# Antibody variants against a helix-turn-helix DNA binding domain protein

Target, a helix-turn-helix DNA binding domain protein: MNVYSPSVTTDATLSDIRERAEQITRDILALYQCVRDAKDNGYSYNELGNATGFPRGTLQNVLVGKTPRFSVSEDFFD

Starting antibody Fv, numbered sequentially along each chain: VH: QVQLVQSGAEVKKPGASVKVSCKAFGYTFTDYIIHWVRQAPGQGLEWVGWINPSNGNTRYAQKFQGRVTMTRDTSISTAYMELSRLRSDDTAVYYCARLDYLDNERLPSWGQGTMVTVSS VL: DIQMTQSPSSVSASVGDRVTIACQASQYISNLVNWYQQRPGKAPQLLIYKASTLQSGVPSRFSGSGSGTDFTLTINSLQPEDFATYYCQQYEDYPFTFGGGTKLEIK

The two are predicted to dock like this:
Amino acid sequence: MNVYSPSVTTDATLSDIRERAEQITRDILALYQCVRDAKDNGYSYNELGNATGFPRGTLQNVLVGKTPRFSVSEDFFD
Amino acid sequence: QVQLVQSGAEVKKPGASVKVSCKAFGYTFTDYIIHWVRQAPGQGLEWVGWINPSNGNTRYAQKFQGRVTMTRDTSISTAYMELSRLRSDDTAVYYCARLDYLDNERLPSWGQGTMVTVSS
Amino acid sequence: DIQMTQSPSSVSASVGDRVTIACQASQYISNLVNWYQQRPGKAPQLLIYKASTLQSGVPSRFSGSGSGTDFTLTINSLQPEDFATYYCQQYEDYPFTFGGGTKLEIK
């Protein structure tokens, strides 16, 4: 890390941001695996789409084993 | 070479039950959901439900809820569909089909069908 | 339940003809449509999935198109073995539902 991006590992603000990004990344990957497991157990596209808020293209990519870029929707909680 | 082999034709009276079997060959039975689809003579296809052989979980179309039971025996790679309180409009060919997840949901492999005739 | 309305219910055509079969969903289902071929006395056989992707081993004269609610199956240069009944099927939600079928007969 220091050779690749020394300011991230030596600055407390950038290090905290990096830590938060890593946690979110782990949670997103875990969410994607939960979606795959649920599909294997017979949940429909409609059911998974409602639970995740994913567009169908994103949902389909997750289900074939890809890791698409996660998009935040501010109205997800509404 | 995936193959699904179903039990033979059945003739039943109204009010009886029927249990159709579907034996799987050429793949790991517990890895794939089995769907059941029926077709009345001269009519289209109608989804009945599915069973997940790994855990025995099922999903039934609402019109069959309470009359259909799907089970499996993993030791002989066989899925079953039992339909109770039969009536004449249950006369149909009953198919099992394997769900394939590779590129979304599809049913590429079907059993040969089991004719169930319900007549007085 | 998602209804799949298929048209025409039957069509007469000759070998070498181009045939188009339509399927309309009662709600938006993106591209979550399969097409099956069924010969008399046989189980259905998968032709197309995801609206437009050919199943392995299916001749290239079969093609599918559409997204949303309107879908088509096209058979270019009909062959004798293509005279069968064709079904669309949605897999957006349960219960899975099929179109009423299109019987393709020799003229």

All structures and binding outcomes here are computed predictions, not measurements.

1. VL D93, in CDR-L3, hydrogen-bonds to target S44 and N46 and rests against N46, close to the like charge of target E47. Is VL D93Y predicted to bind at least as well as the starting sequence? No, it falls far short and is dropped. No reliable complex emerges, so the tyrosine's contacts are unknown, though a bulky ring may be a poor substitute for a small hydrogen-bond acceptor.

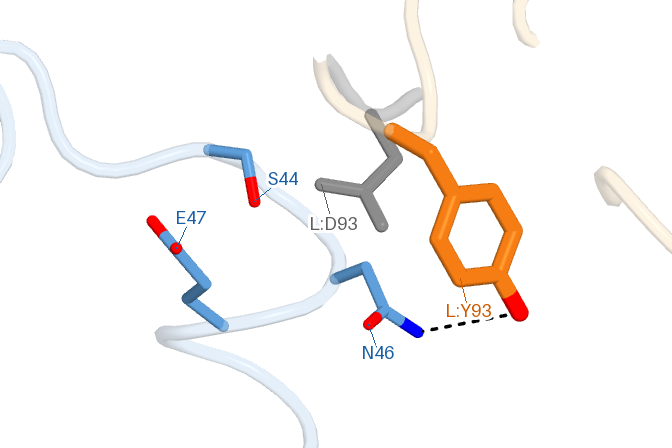
VL D93Y, with the old side chain in gray, the new one in orange, and target S44, N46 and E47 in blue. In every panel, a dashed line is a polar contact in that particular model; a bond that most other predictions lack is treated as absent in the text.

2. VH I33, in CDR-H1, only grazes target D40, N41 and G42. What is the expected effect of VH I33F? Probably improved binding, and this variant becomes the parent sequence. The phenylalanine lies against target N41 and G42. Its broad face may cover this loop well enough to offset some losses: VH N52 and N55 no longer hydrogen-bond to target N41, and VH Y101 stops packing against target D40.

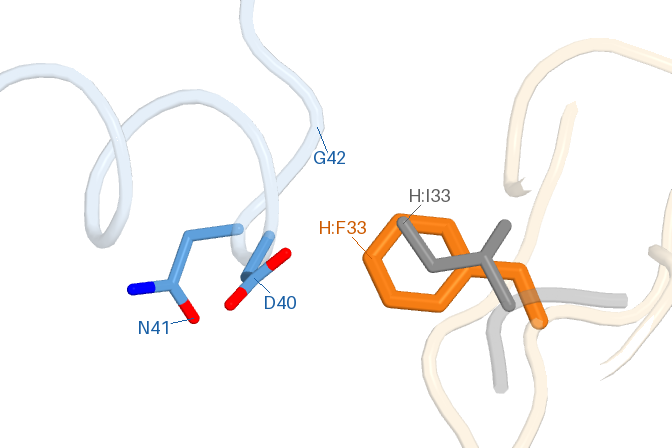
VH I33F with target D40, N41 and G42.

3. VL E92, in CDR-L3, makes backbone-to-backbone hydrogen bonds with target Y45 and N46, leans on N46 and forms a salt bridge with target R56. Is VL E92D bad news for predicted binding? No, it is good news, and the mutation is kept. Aspartate retains the backbone bonds and the salt bridge while giving up the packing. The shorter side chain may hold the same charge pair with less flexibility to lose.

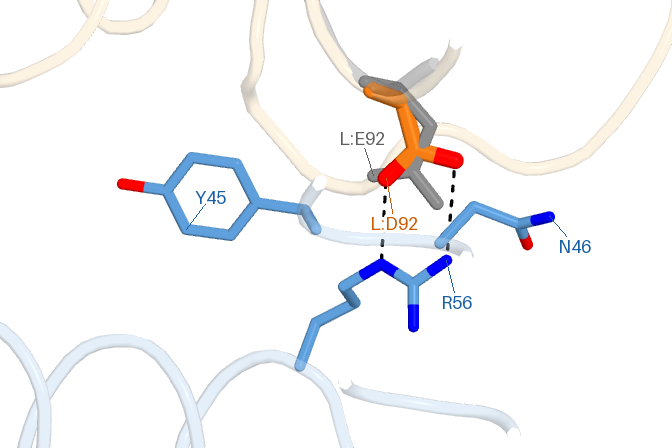
VL E92D with target Y45, N46 and R56.

4. VH E105, in CDR-H3, forms a salt bridge with target K39. Does VH E105D measure up to the parent sequence? Yes, predicted binding is about equal, though the mutation is not adopted. The aspartate has no stable contact with the target in this model, which suggests that the bridge contributes little.

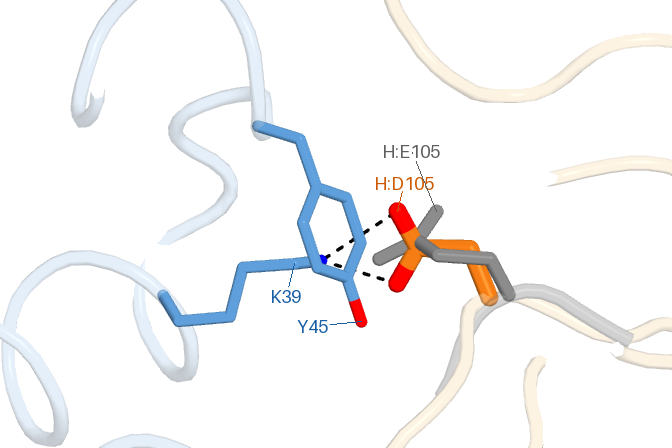
VH E105D with target K39 and Y45.

5. VH P108, in CDR-H3, makes no consistent contact with the target. What should we expect from VH P108A? Probably unchanged binding, so proline stays. Alanine does not engage the target either. The bridge between VH E105 and target K39 disappears, again at no apparent cost.

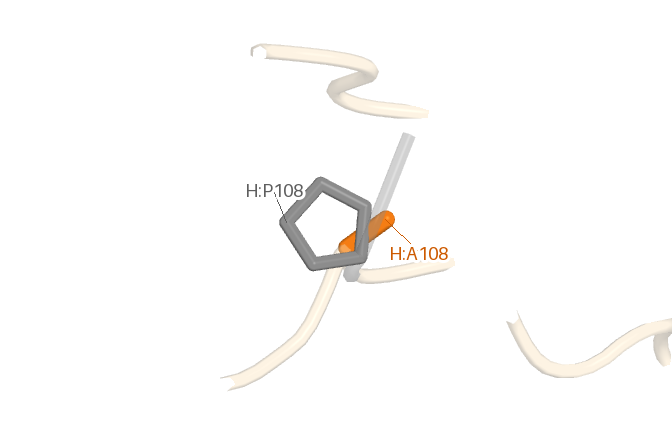
VH P108A, with no target residue near enough to draw.

6. VH N104, also in CDR-H3, brushes target K39 and Y45. Does VH N104G harm predicted binding? No, it helps, and joins the parent sequence. Glycine itself only skims target Y45, but VH Y101 gains a hydrogen bond and packing with target D40, and VL L32 now reaches target Q60. Removing the side chain may let the loop and its neighbors settle closer to the target.

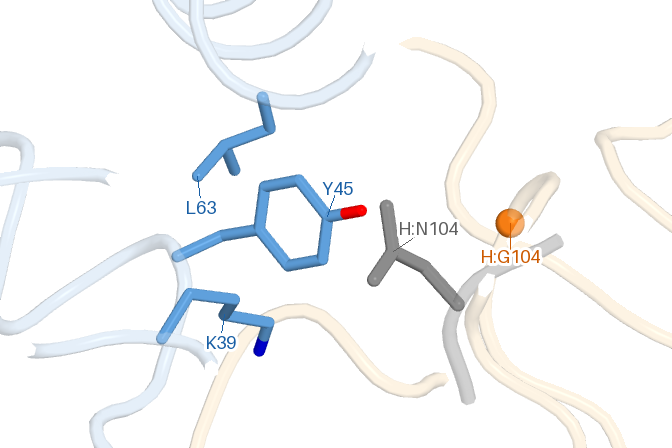
VH N104G with target K39, Y45 and L63.

7. VL Y94, in CDR-L3, hydrogen-bonds to the backbone of target G42 and lies against G42 and S44. Can VL Y94H match the parent sequence? No, its predicted binding falls short, and tyrosine stays. Histidine makes only glancing contact with target G42, S44 and E47. Its smaller ring probably cannot both cover the loop and reach the backbone.

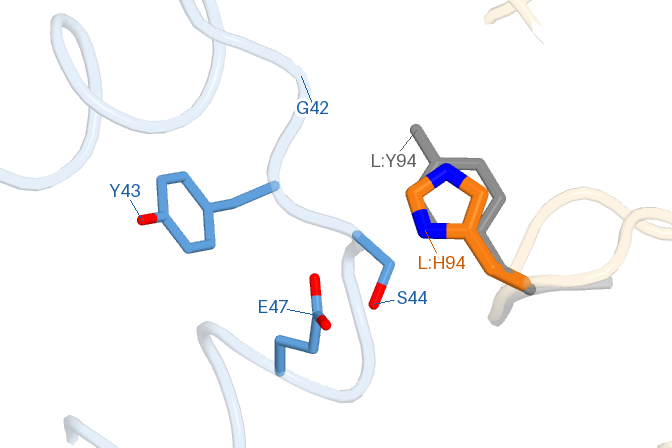
VL Y94H with target G42, Y43, S44 and E47.

8. This trial again replaces VL Y94, the tyrosine lying over target G42 and S44. What is the expected outcome of VL Y94N? Probably diminished binding, so it is set aside. Asparagine barely reaches those two residues, and the hydrogen bond is gone. As with histidine, a polar group seems insufficient without tyrosine's length and surface.

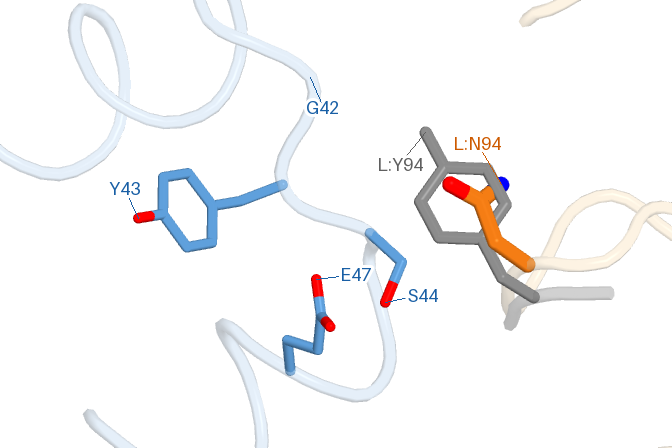
VL Y94N with target G42, Y43, S44 and E47.

9. VH R59, in CDR-H2, forms a salt bridge with target E47. Is VH R59Q bad news for predicted binding? Yes, very bad, and arginine is retained. Glutamine merely brushes target G42, and VL L32 loses its packing against target Q60. A shorter, neutral side chain cannot balance the charge on target E47, which may matter especially because the acidic VL D93 sits nearby.

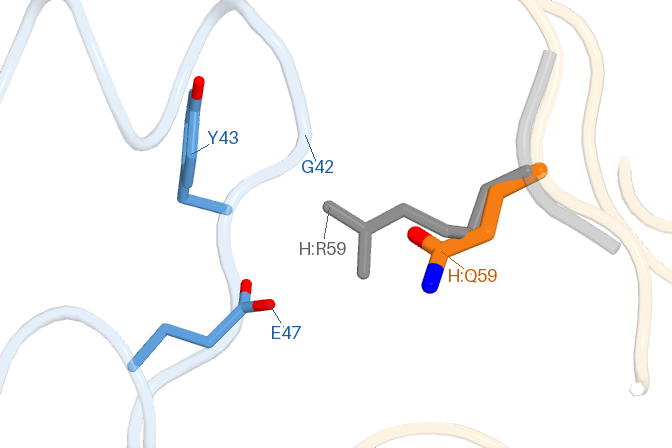
VH R59Q with target G42, Y43 and E47.

10. VL L32, in CDR-L1, nestles against target Y45 and Q60. Does VL L32V hold its own against the parent sequence? No, it is predicted to bind less well and is dropped. Valine keeps the contact with target Y45 but loses Q60. Being one carbon shorter, it probably cannot span both helical residues.

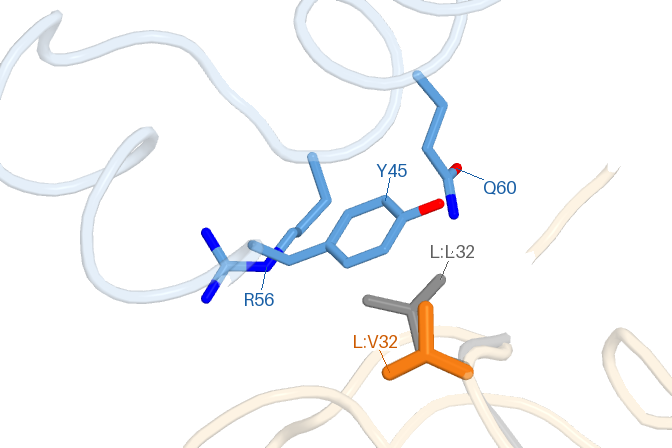
VL L32V with target Y45, R56 and Q60.

11. VL Y91, in CDR-L3, packs against target Y45. What is predicted for VL Y91D? Probably weaker binding, so the parent sequence stands. Aspartate hardly touches target Y45, and VL L32 loses its contact with target Q60. The likely cost is trading an aromatic surface for a small charged group that prefers water.

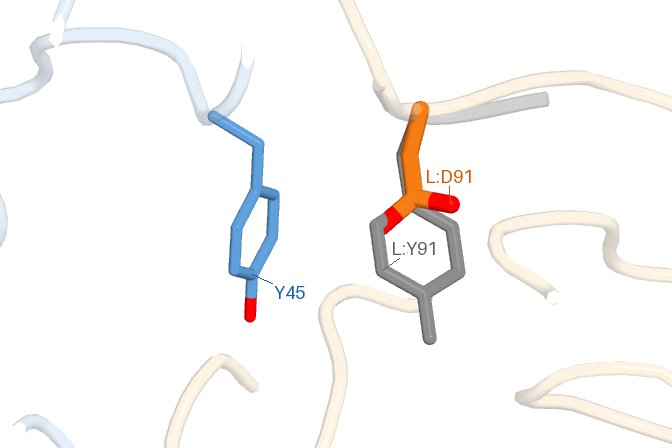
VL Y91D with target Y45.

12. VH R59 pairs with target E47, VH E105 now bridges to target K39 and rests against K39 and Y45, and VL N31 in CDR-L1 hydrogen-bonds to target Q60. Does VH R59K + VH E105W + VL N31Q hurt predicted binding? Yes, severely, and none of the three is kept. The model gives no dependable placement from which to read contacts. Losing the arginine is a plausible cause given trial 9, but lysine keeps the charge, and no single mutation can be blamed.

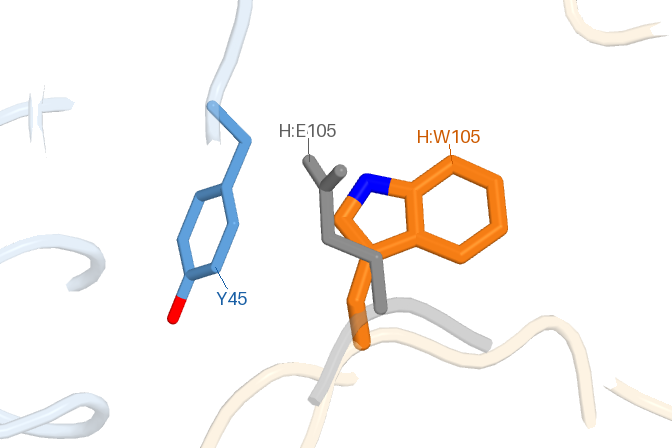
VH E105W with target Y45, the old binder overlaid on the new pose.

13. VL D93 still hydrogen-bonds to target S44 and N46, beside the negative charge of target E47. Is VL D93H at least as good as the parent sequence? No, its predicted binding is far weaker, and aspartate stays. Histidine rests against target N46 but makes neither hydrogen bond, and VL D92 loses its backbone bond to target Y45. These bonds appear to be worth more than any relief from charge repulsion.

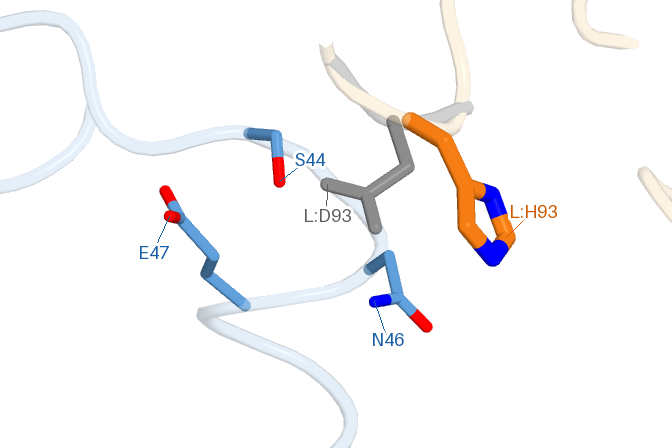
VL D93H with target S44, N46 and E47.

14. This trial repeats VL D93Y in the present parent sequence, again replacing the aspartate bonded to target S44 and N46. What is expected this time? Probably much weaker binding, and it is dropped again. Tyrosine lies against target N46 without the hydrogen bonds, the antibody shifts on the target, and the backbone bond from VL D92 to target Y45 is lost. Both rings tried here seem to disrupt the same polar network.

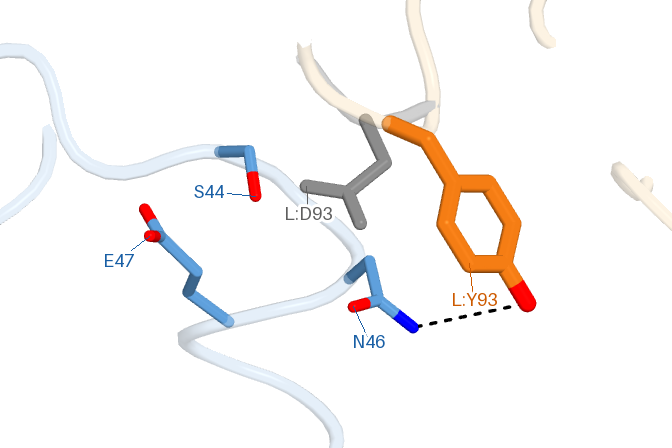
VL D93Y with target S44, N46 and E47.

15. VL Y28, in CDR-L1, lightly touches target R56. Is VL Y28Q bad news for predicted binding? It is neither good nor bad, and is not carried forward. Glutamine makes no lasting target contact, so the position seems peripheral. VL L32 also loses its packing against target Q60, showing that this loss does not always bring a predicted penalty.

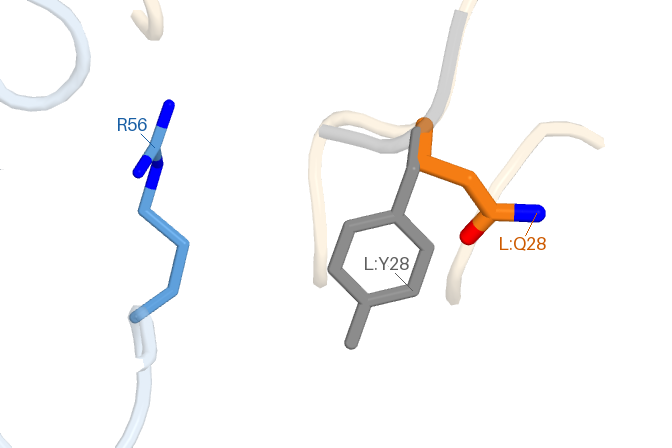
VL Y28Q with target R56.

16. In CDR-H3, VH L102 grazes target V64, VH E105 bridges to target K39 and packs against K39 and Y45, and VH L107 has no regular target contact. Does VH L102S + VH E105D + VH L107F clear the bar set by the parent sequence? Yes, its predicted binding surpasses it, and all three are kept. VH S102 still only grazes target V64, VH D105 keeps the salt bridge without the packing, and VH F107 stays out of steady contact. These contacts do not explain the gain. VH E105D alone was neutral in an earlier parent sequence, and no one mutation can take the credit.

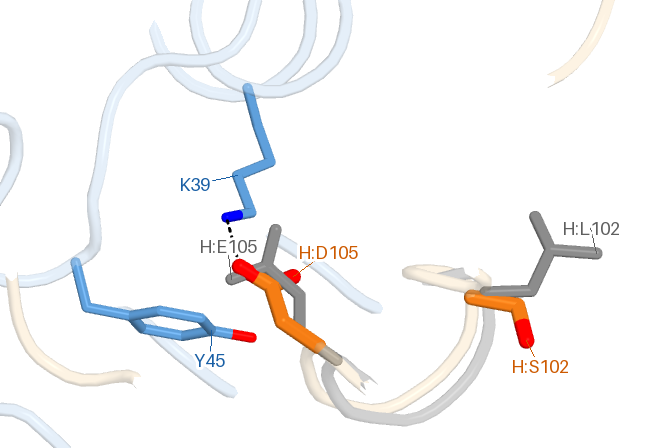
VH L102S + VH E105D with target K39 and Y45.

The best design overall comes from trial 16 and carries VH I33F + VH L102S + VH N104G + VH E105D + VH L107F + VL E92D. Its interface is modelled with confidence, and it is predicted to bind far better than the start.

Its sequence: VH: QVQLVQSGAEVKKPGASVKVSCKAFGYTFTDYFIHWVRQAPGQGLEWVGWINPSNGNTRYAQKFQGRVTMTRDTSISTAYMELSRLRSDDTAVYYCARLDYSDGDRFPSWGQGTMVTVSS VL: DIQMTQSPSSVSASVGDRVTIACQASQYISNLVNWYQQRPGKAPQLLIYKASTLQSGVPSRFSGSGSGTDFTLTINSLQPEDFATYYCQQYDDYPFTFGGGTKLEIK

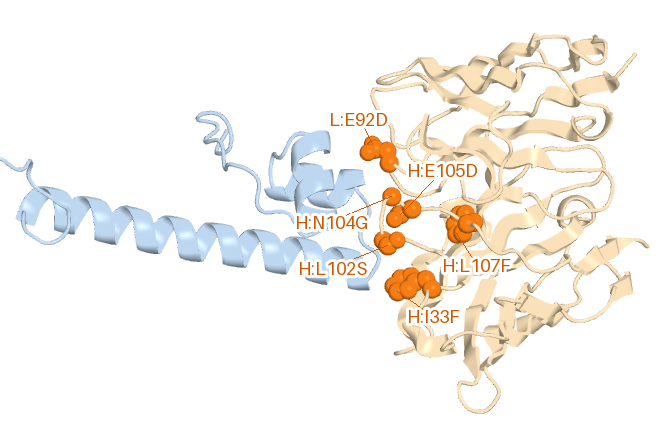
The whole final complex, with the target in pale blue, the antibody in pale orange and the side chains that differ from the start as orange spheres.

The predictions favor a binder that grips the target from K39 to E47, across a short loop and its flanking helices. The largest single-mutation penalties point to two polar anchors: aspartate at VL 93 to hydrogen-bond with target S44 and N46, and arginine at VH 59 to pair with target E47. At VL 92, aspartate is preferred to glutamate as the partner of target R56.

Around target G42 the predictions favor aromatic side chains, namely VH F33 and VL Y94, alongside the unvaried VH W50. Target Y45 is best served by the ring of VL Y91 and a leucine at VL 32. In CDR-H3, glycine is favored at VH 104, and VH S102, D105 and F107 are favored as a set. VL 28, VH 108 and the salt bridge to target K39 appear more forgiving.

The changes to avoid, by these predictions, are putting a ring at VL 93, removing the charge at VH 59, and shrinking the side chains at VL 32, 91 or 94.